Our target is an NADPH-dependent FMN reductase from Rhodobacterales. The site spans an arginine-rich helix, a largely nonpolar patch around the neighbouring strand, and the loops on either side.

Target sequence: MPSSFPRVAVLVGSLRAGSVNRRLARALAALAADRLAFAFVEIGDLPLYNDDLWTDAGGPAPVERFKAQVAAADAVLLVTPEYNRAVPGLLGNALDWGSRPQGKSSWAGKAAACIGASPGAIGTAAAQVHLKAQMVTLGMIVMGHPEFYLSFKPEDFGPDGTVVNDQTAAFMNAYADAFARHVARLSSGK

The starting design is a 64-residue minibinder, with two helices and an acidic tail: MPYNFEEMTERQLERKWNAFLQLRQAVIQNEGKDSEAAQYVQRRMREIFAVLDEKYPDDDDDDY

Predicted structure:
């Protein structure tokens, strides 16, 4: 019987075209495609959270699509830049939408992790501390170790998205392996 | 039919890359990562990545 890989909804907290975190997310997804089935979920089309947008017919169409995509996944991976030593509003907005309506949280019980990259040595670590607190409060089952704080160096990646730095590739593979085990343990233990 | 990735917008390229990612993942599950089909799809994904990298080079400007 073929075993499907754990399905991972990927939320990237940056919309800009030159986003290092979007590049990181793509590189990880391609590298670990033999262990995890990644699906990138658009969050840029979500309106700013407003509880009044819930009606008897449901929420805005982008919100319904977003929640359906997260519901289809076994796990969520949050990929965060660090704006002002904190989580970008884009991700916070997606977290807000996913948490509603009451009783229909996309997050409660969901296996989860976060990663990030920045050009400096911080590797979005300060943002991730805040984000993990939000994830735990929302009821996600967060992988606490290993952590993923990448100091982004363009030369570590090839123009075709290949991770050409051996240490970086080894780290990303080890992280993907750990996350796959985290998700599988939670899925099979139910 | 040849793909004209160079003429696609960033959003079109991202959607196409995501579609190939999903296809490659399915092919890997059925035929293995070293299969001819999986490698074909990976080459398409690498072409899209290269176009994105050329059109939208990394931005070093952090918002601290």
């Amino acid at each position: 019987m073929p075993s499907s890989f754990p399905r991972v909804a990927v939320l990237v907290g940056s919309l800009r075209a030159g986003s290092v975190n979007r590049r990181l997310a793509r590189a990880l997804a391609a590298l670990a495609a033999d262990r995890l089935a990644f699906a990138f979920v658009e969050i840029g089309d979500l309106p700013l959270y407003n509880d009044d947008l819930w009606t008897d017919a449901g929420g805005p169409a982008p919100v319904e699509r977003f929640k359906a995509q997260v519901a289809a996944a076994d796990a969520v991976l949050l990929v965060t830049p660090e704006y002002n030593r904190a989580v970008p509003g884009l991700l916070g907005n997606a977290l807000d939408w996913g948490s509603r309506p009451q009783g229909k949280s996309s997050w409660a019980g969901k296996a989860a992790a976060c990663i990030g990259a920045s050009p400096g040595a911080i590797g979005t670590a300060a943002a991730q501390v805040h984000l993990k607190a939000q994830m735990v409060t929302l009821g996600m089952i967060v992988m606490g170790h290993p952590e993923f704080y990448l100091s982004f160096k363009p030369e570590d990646f090839g123009p075709d998205g290949t991770v050409v730095n051996d240490q970086t590739a080894a780290f990303m593979n080890a992280y993907a392996d750990a996350f796959a085990r985290h998700v599988a343990r939670l899925s099979s233990g139910k | 039919m040849p793909y004209n990735f160079e003429e696609m917008t960033e959003r079109q390229l991202e959607r196409k890359w995501n579609a190939f990612l999903q296809l490659r993942q399915a092919v890997i599950q059925n035929e293995g990562k070293d299969s001819e089909a999986a490698q074909y799809v990976q080459r398409r994904m690498r072409e899209i990545f290269a176009v994105l990298d050329e059109k939208y080079p990394d931005d070093d400007d952090d918002d601290y």

Every structure here is a computed model, and every binding outcome is predicted from such models rather than measured. Mutations are always in the binder, and each mutant is made from and compared with the parent, the best design so far.

Problem: Would you expect Q25V with Y64D to loosen this binder's hold on the target?

Solution: No, the predicted hold is about the same, so the parent stays. In the first helix, V25 gives up a hydrogen bond to the backbone of target F38 but gains packing against target F5. In the tail, D64 forms a salt bridge with target R85. These trades may cancel.

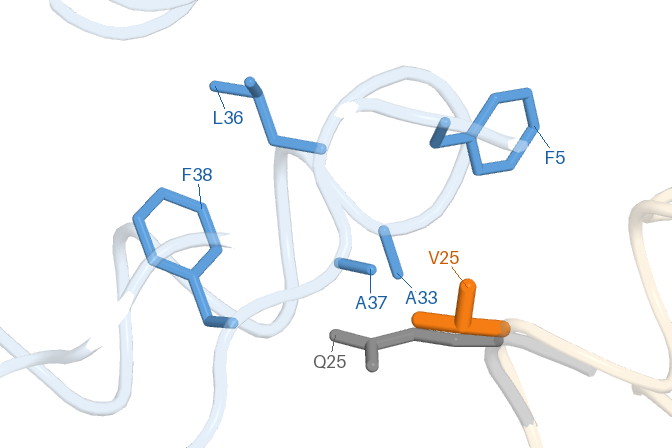
Q25V, with the old side chain gray, the new one orange, and target residues including F5, A37 and F38 blue. Here and below, any dashes link polar atoms that lie close in one sampled model; the text follows the consensus of the predictions, so the two can differ.

Problem: Does E14L with D59S improve binding, or is it a liability?

Solution: It's a severe predicted liability, leaving no reliable bound arrangement. In the parent, binder E14 pairs with target R22 and R26, and binder D59 with target R16. Neither replacement can make those salt bridges, a plausible cause.

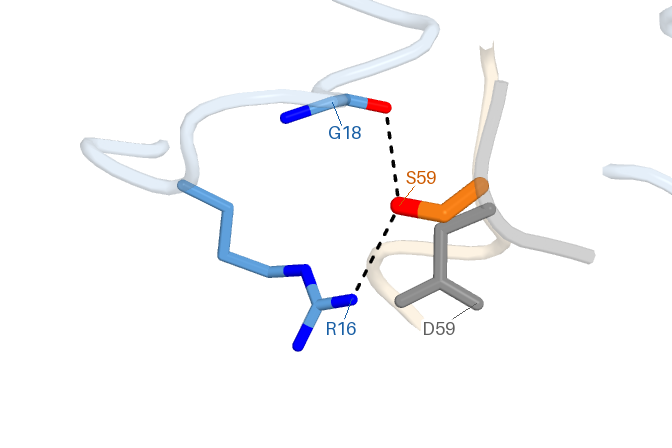
D59S beside target R16 and G18.

Problem: How would you characterise the binding outcome of E14S, R15E, Q25R and R46A?

Solution: Impaired binding is predicted. S14 offers only a hydrogen bond to target R26, R25 loses the backbone bond to target F38, and A46 loses the salt bridge to target D160. Position 15 has no lasting contact either way. Several lost polar links may share the blame.

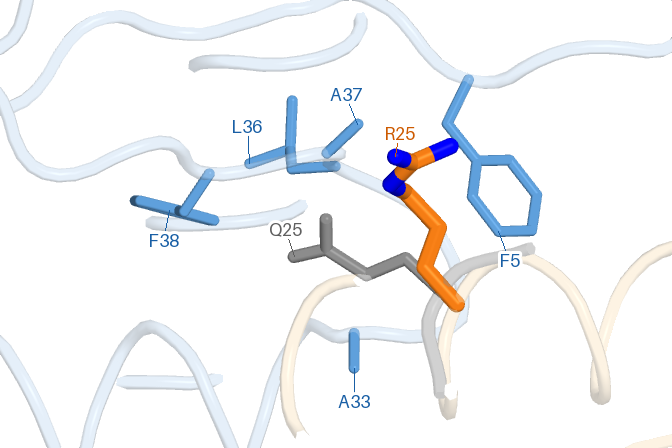
Q25R near target F5, A37 and F38.

Problem: Would you expect E14W, K33A, L52Y and D60Y to loosen the hold?

Solution: Yes, the modelled hold loosens. The new rings all find partners: W14 lies against target R22, R26 and F40, Y52 against target A17 and R26, and Y60 against target F152 and P154. That packing apparently cannot repay the lost salt bridges, including both at position 14 and binder K33's with target D34.

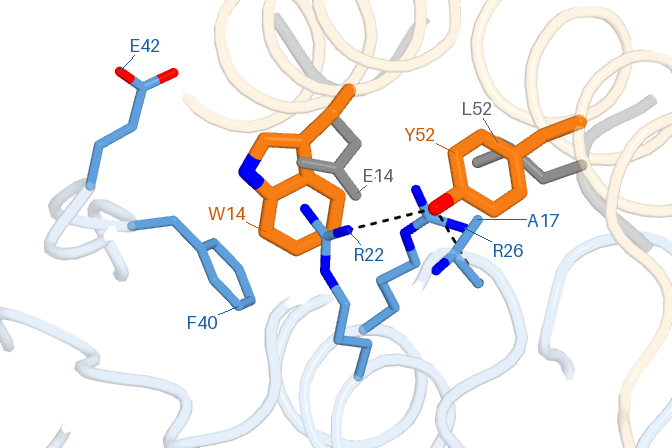
E14W and L52Y among target A17, R22, R26 and F40.

Problem: Does A50M with D59N improve binding, or is it a liability?

Solution: Neither; the prediction is roughly neutral. M50, in the second helix, rests on target D160, while N59 surrenders the salt bridge to target R16. That bridge seems dispensable, which casts suspicion on E14L in the earlier pair.

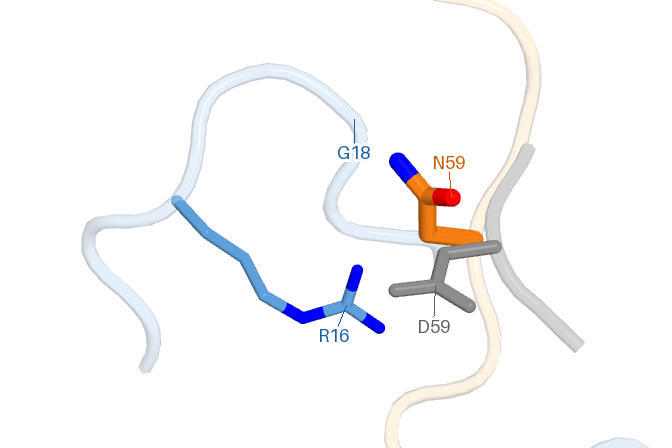
D59N beside target R16 and G18.

Problem: How would you characterise the outcome of E10D with D59Y?

Solution: Predicted binding is essentially unchanged. D10 still touches target A17. Y59 exchanges the bridge to target R16 for a hydrogen bond to target R23 and packing against target F152 and P154, seemingly an even trade.

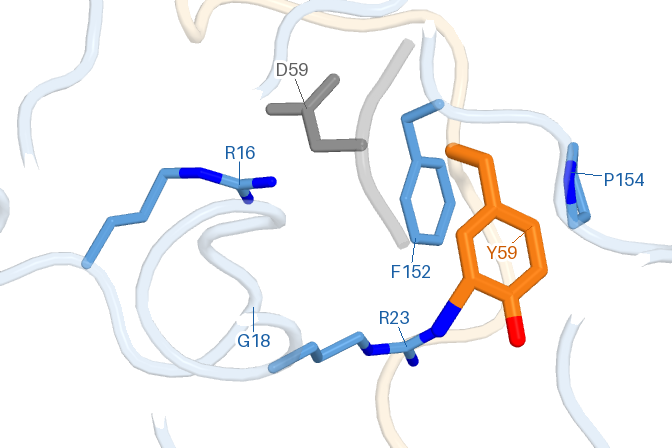
D59Y with target R16, R23, F152 and P154.

Problem: Would you expect K33L, A50L, D59F and Y64E to loosen the hold?

Solution: Yes, it is predicted to loosen greatly. Binder K33 and D59 had paired with target D34 and R16, while binder A50 and Y64 only grazed the surface. The lost charges may matter, but without a trustworthy model of the complex the cause stays open.

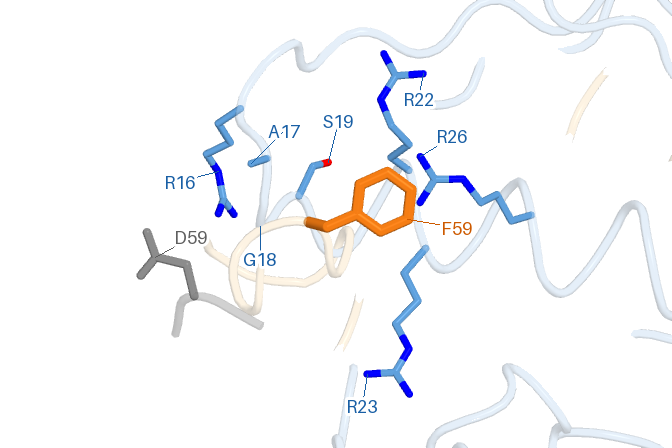
D59F, overlaid on the parent's pose, near target R16, R22 and R23.

Problem: Does E14D with Y56V improve binding, or is it a liability?

Solution: Neither; it's about neutral in the model. The shorter D14 keeps the bridge to target R26, though not to target R22, and V56 holds on to target A17 while adding target G18. At position 14, charge may count for more than reach.

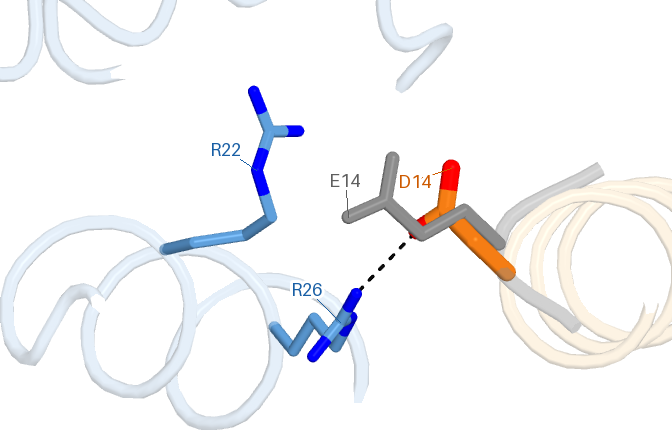
E14D facing target R22 and R26.

Problem: How would you characterise the outcome of R11Q, E14R, Q29M and D59Y?

Solution: Predicted binding is severely impaired, with no dependable placement of the binder. The mutations remove salt-bridge partners for target E42, R22, R26 and R16, and alter the side chain against target S4 and F5. Binder R14 would also face two arginines, so repulsion is a likely contributor.

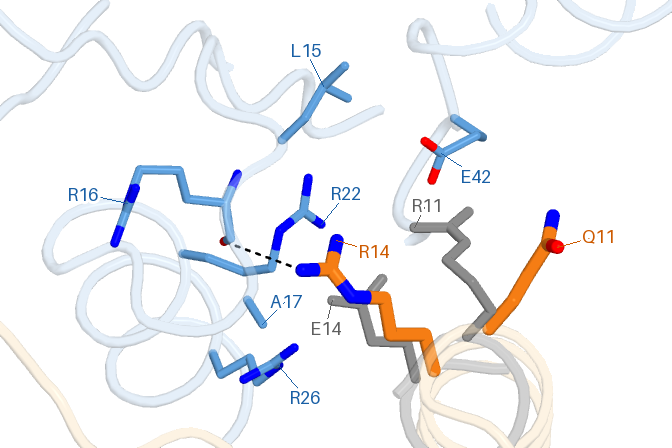
E14R and R11Q near target R22, R26 and E42.

Problem: Would you expect E10S with D53V to loosen the hold?

Solution: No, the predicted hold tightens, and this mutant becomes the parent. V53 replaces a salt bridge to target R23 with packing against it, S10 only brushes target A17, and binder D61 now meets target R16. Arginine's hydrocarbon stem can suit a nonpolar neighbour, though neither mutation is tested alone.

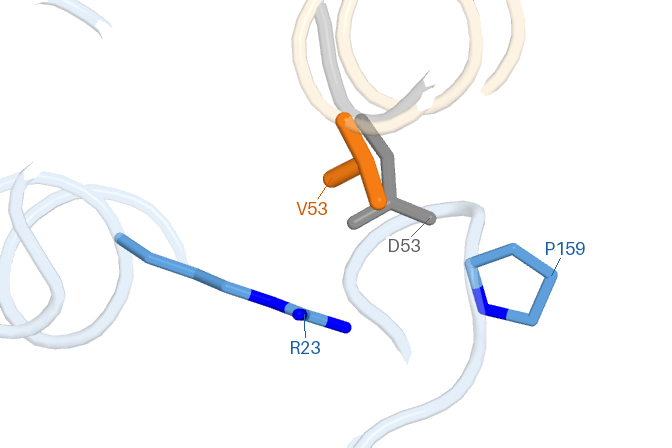
D53V beside target R23 and P159.

Problem: Does Q25N with R46K improve binding, or is it a liability?

Solution: It's a large predicted liability. Yet N25 keeps the backbone bond to target F38, losing only its contact with target A33, and K46 makes a salt bridge with target D160. Binder K33 also stops packing against target D34, but these small shifts do not explain so large a drop.

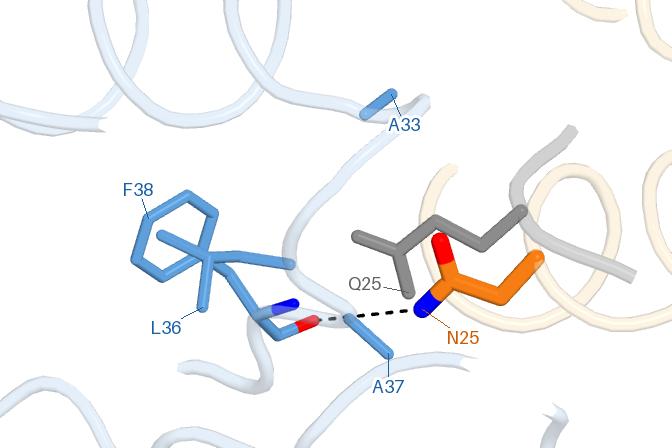
Q25N near target A33, A37 and F38.

Problem: How would you characterise the outcome of E14N with A50Q?

Solution: Computed binding is impaired. N14 reduces two salt bridges to a hydrogen bond with target R26, while Q50 settles against target P159. Since the similarly sized aspartate was tolerated at position 14, the missing charge is the likelier cause.

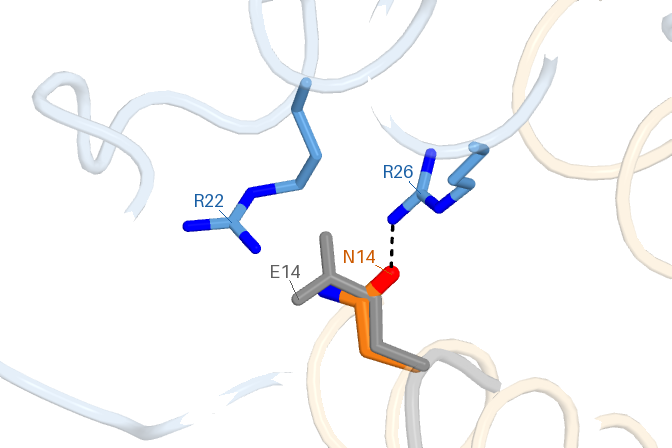
E14N facing target R22 and R26.

Problem: Would you expect L21I, Q29M, Y56F and Y64A to loosen the hold?

Solution: Yes, the modelled hold loosens sharply. Binder L21 nestled against target A29, F38 and F40, whereas I21 merely skims that patch, perhaps because it branches closer to the backbone. M29 also loses target F5 and A64 loses target Y83, so blame may be shared. F56 keeps target A17.

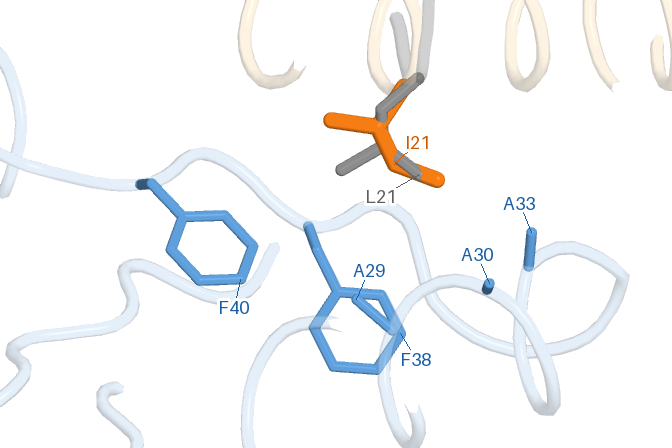
L21I near target A29, F38 and F40.

Problem: Does E14D with F49E improve binding, or is it a liability?

Solution: It improves predicted binding, and both mutations pass into the parent. Binder F49 lay across target R23, R26, D160 and G161; E49 keeps the last two and forms a salt bridge with target R26. D14 hardly reaches its arginines here. Since E14D appeared in a neutral mutant, the new acid at 49 probably drives the gain.

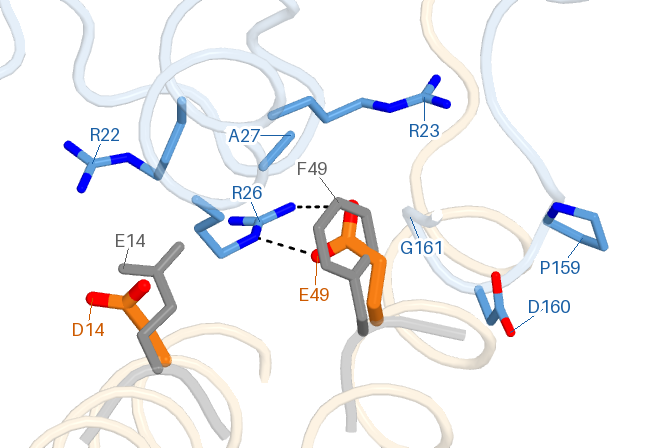
F49E and E14D among target R22, R23, R26 and D160.

Problem: How would you characterise the outcome of V53T with Y56W?

Solution: Binding is predicted to stay about the same. T53 leaves target R23 to hydrogen-bond with the backbone of target P159, perhaps a fair exchange. W56 touches target A17 as tyrosine did, and its larger ring finds no new partner.

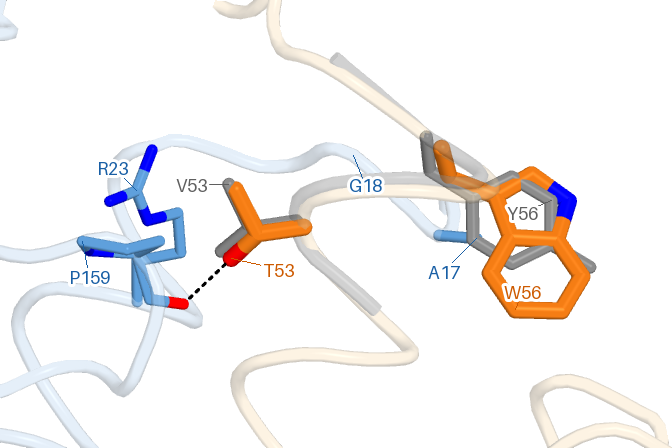
V53T and Y56W with target A17, R23 and P159.

Problem: Would you expect S10N with D60E to loosen the hold?

Solution: No, the computed hold is much the same. N10 regains packing against target A17, while E60 abandons a salt bridge and hydrogen bond with target R16 to rest on target P119. Again, an individual tail bridge looks replaceable.

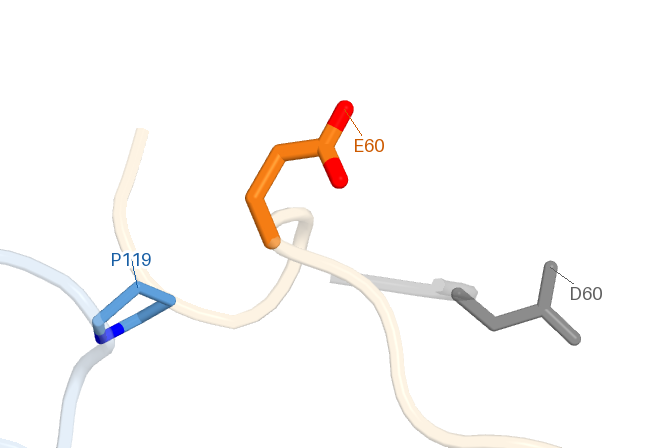
D60E near target P119, with the parent overlaid on the mutant's pose.

Problem: Do E49K, L52E, D58E and D59E improve binding, or are they a liability?

Solution: They're a major predicted liability. K49 puts positive charge beside target R23 and R26, where an acid had made a salt bridge. E52 picks up target R26, E58 keeps its bridge to target R23, and E59 adds backbone hydrogen bonds with target R16 and G18. Repulsion at 49 plausibly outweighs them all.

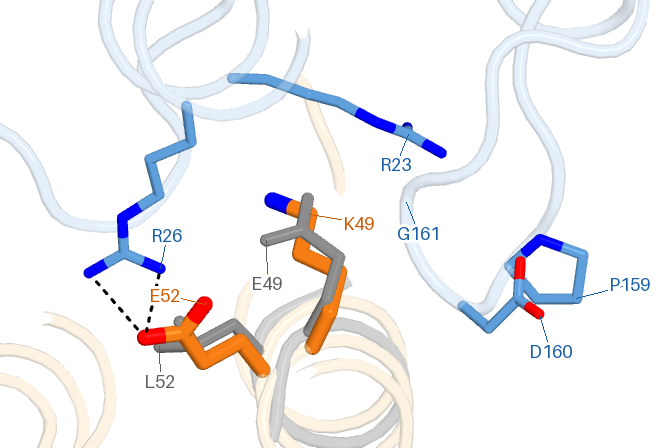
E49K and L52E near target R23, R26 and D160.

Problem: How would you characterise the outcome of Q25T, Q29F, V53W and D60R?

Solution: Improved binding is predicted, and all four are kept. W53 extends beyond target R23 to target F157 and G161. F29 adds target S3 to its contacts with target S4 and F5, and T25 trades the backbone bond with target F38 for packing against target F5. R60 faces the like charge of target R16, formerly a salt-bridge partner. Broader packing may outweigh that cost, helped by bridges from binder D14 and R15 to target R22 and E42, but no single mutation can claim the credit.

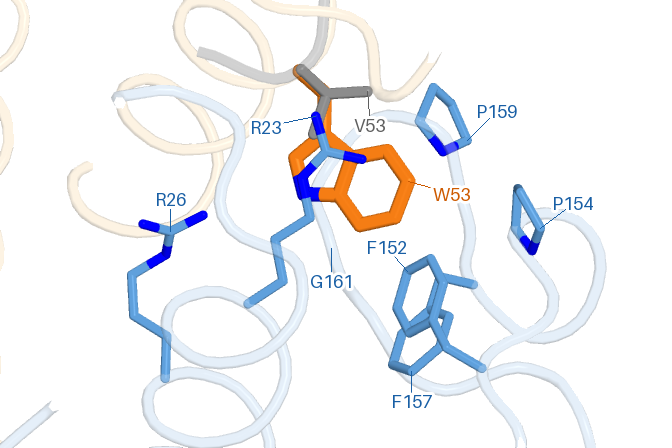
V53W among target R23, F157 and G161.

This mutant is the best design overall, with far better predicted binding than the start and a confidently modelled interface. It carries E10S, E14D, Q25T, Q29F, F49E, D53W and D60R.

Final sequence: MPYNFEEMTSRQLDRKWNAFLQLRTAVIFNEGKDSEAAQYVQRRMREIEAVLWEKYPDDRDDDY

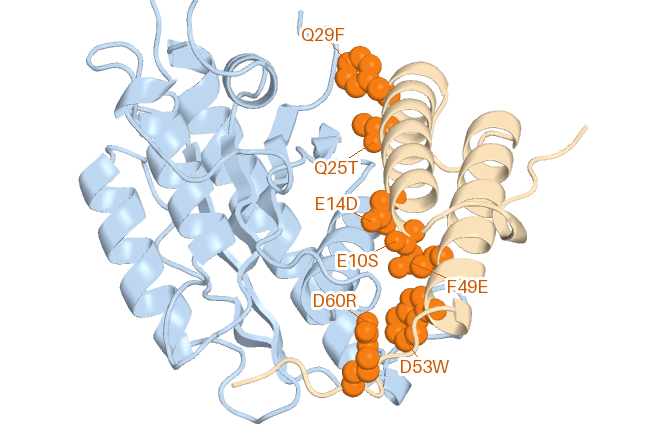
The whole final complex, with the target pale blue, the binder pale orange, and side chains that differ from the start as orange spheres.

So what does this target want? The predictions favor acids at binder positions 14 and 49, facing target R22 and R26. Along the first helix, they favor nonpolar packing from binder W17, L21 and I28 across target F40, F38, A29 and F5, although W17 and I28 are never varied. A compact side chain at 25 and an aromatic one at 29 complete that face in the best design. On the second helix, they favor a hydrophobic residue at 53, with tryptophan reaching from target R23 to F157.

Binder positions 10 and 56 and individual tail acids appear more forgiving. The predictions argue against removing the negative charge at 14 or placing a positive one at 14 or 49. They also urge care with conservative-looking swaps at 21, 25 and 46. Because every mutant combines mutations, each of these preferences remains an inference.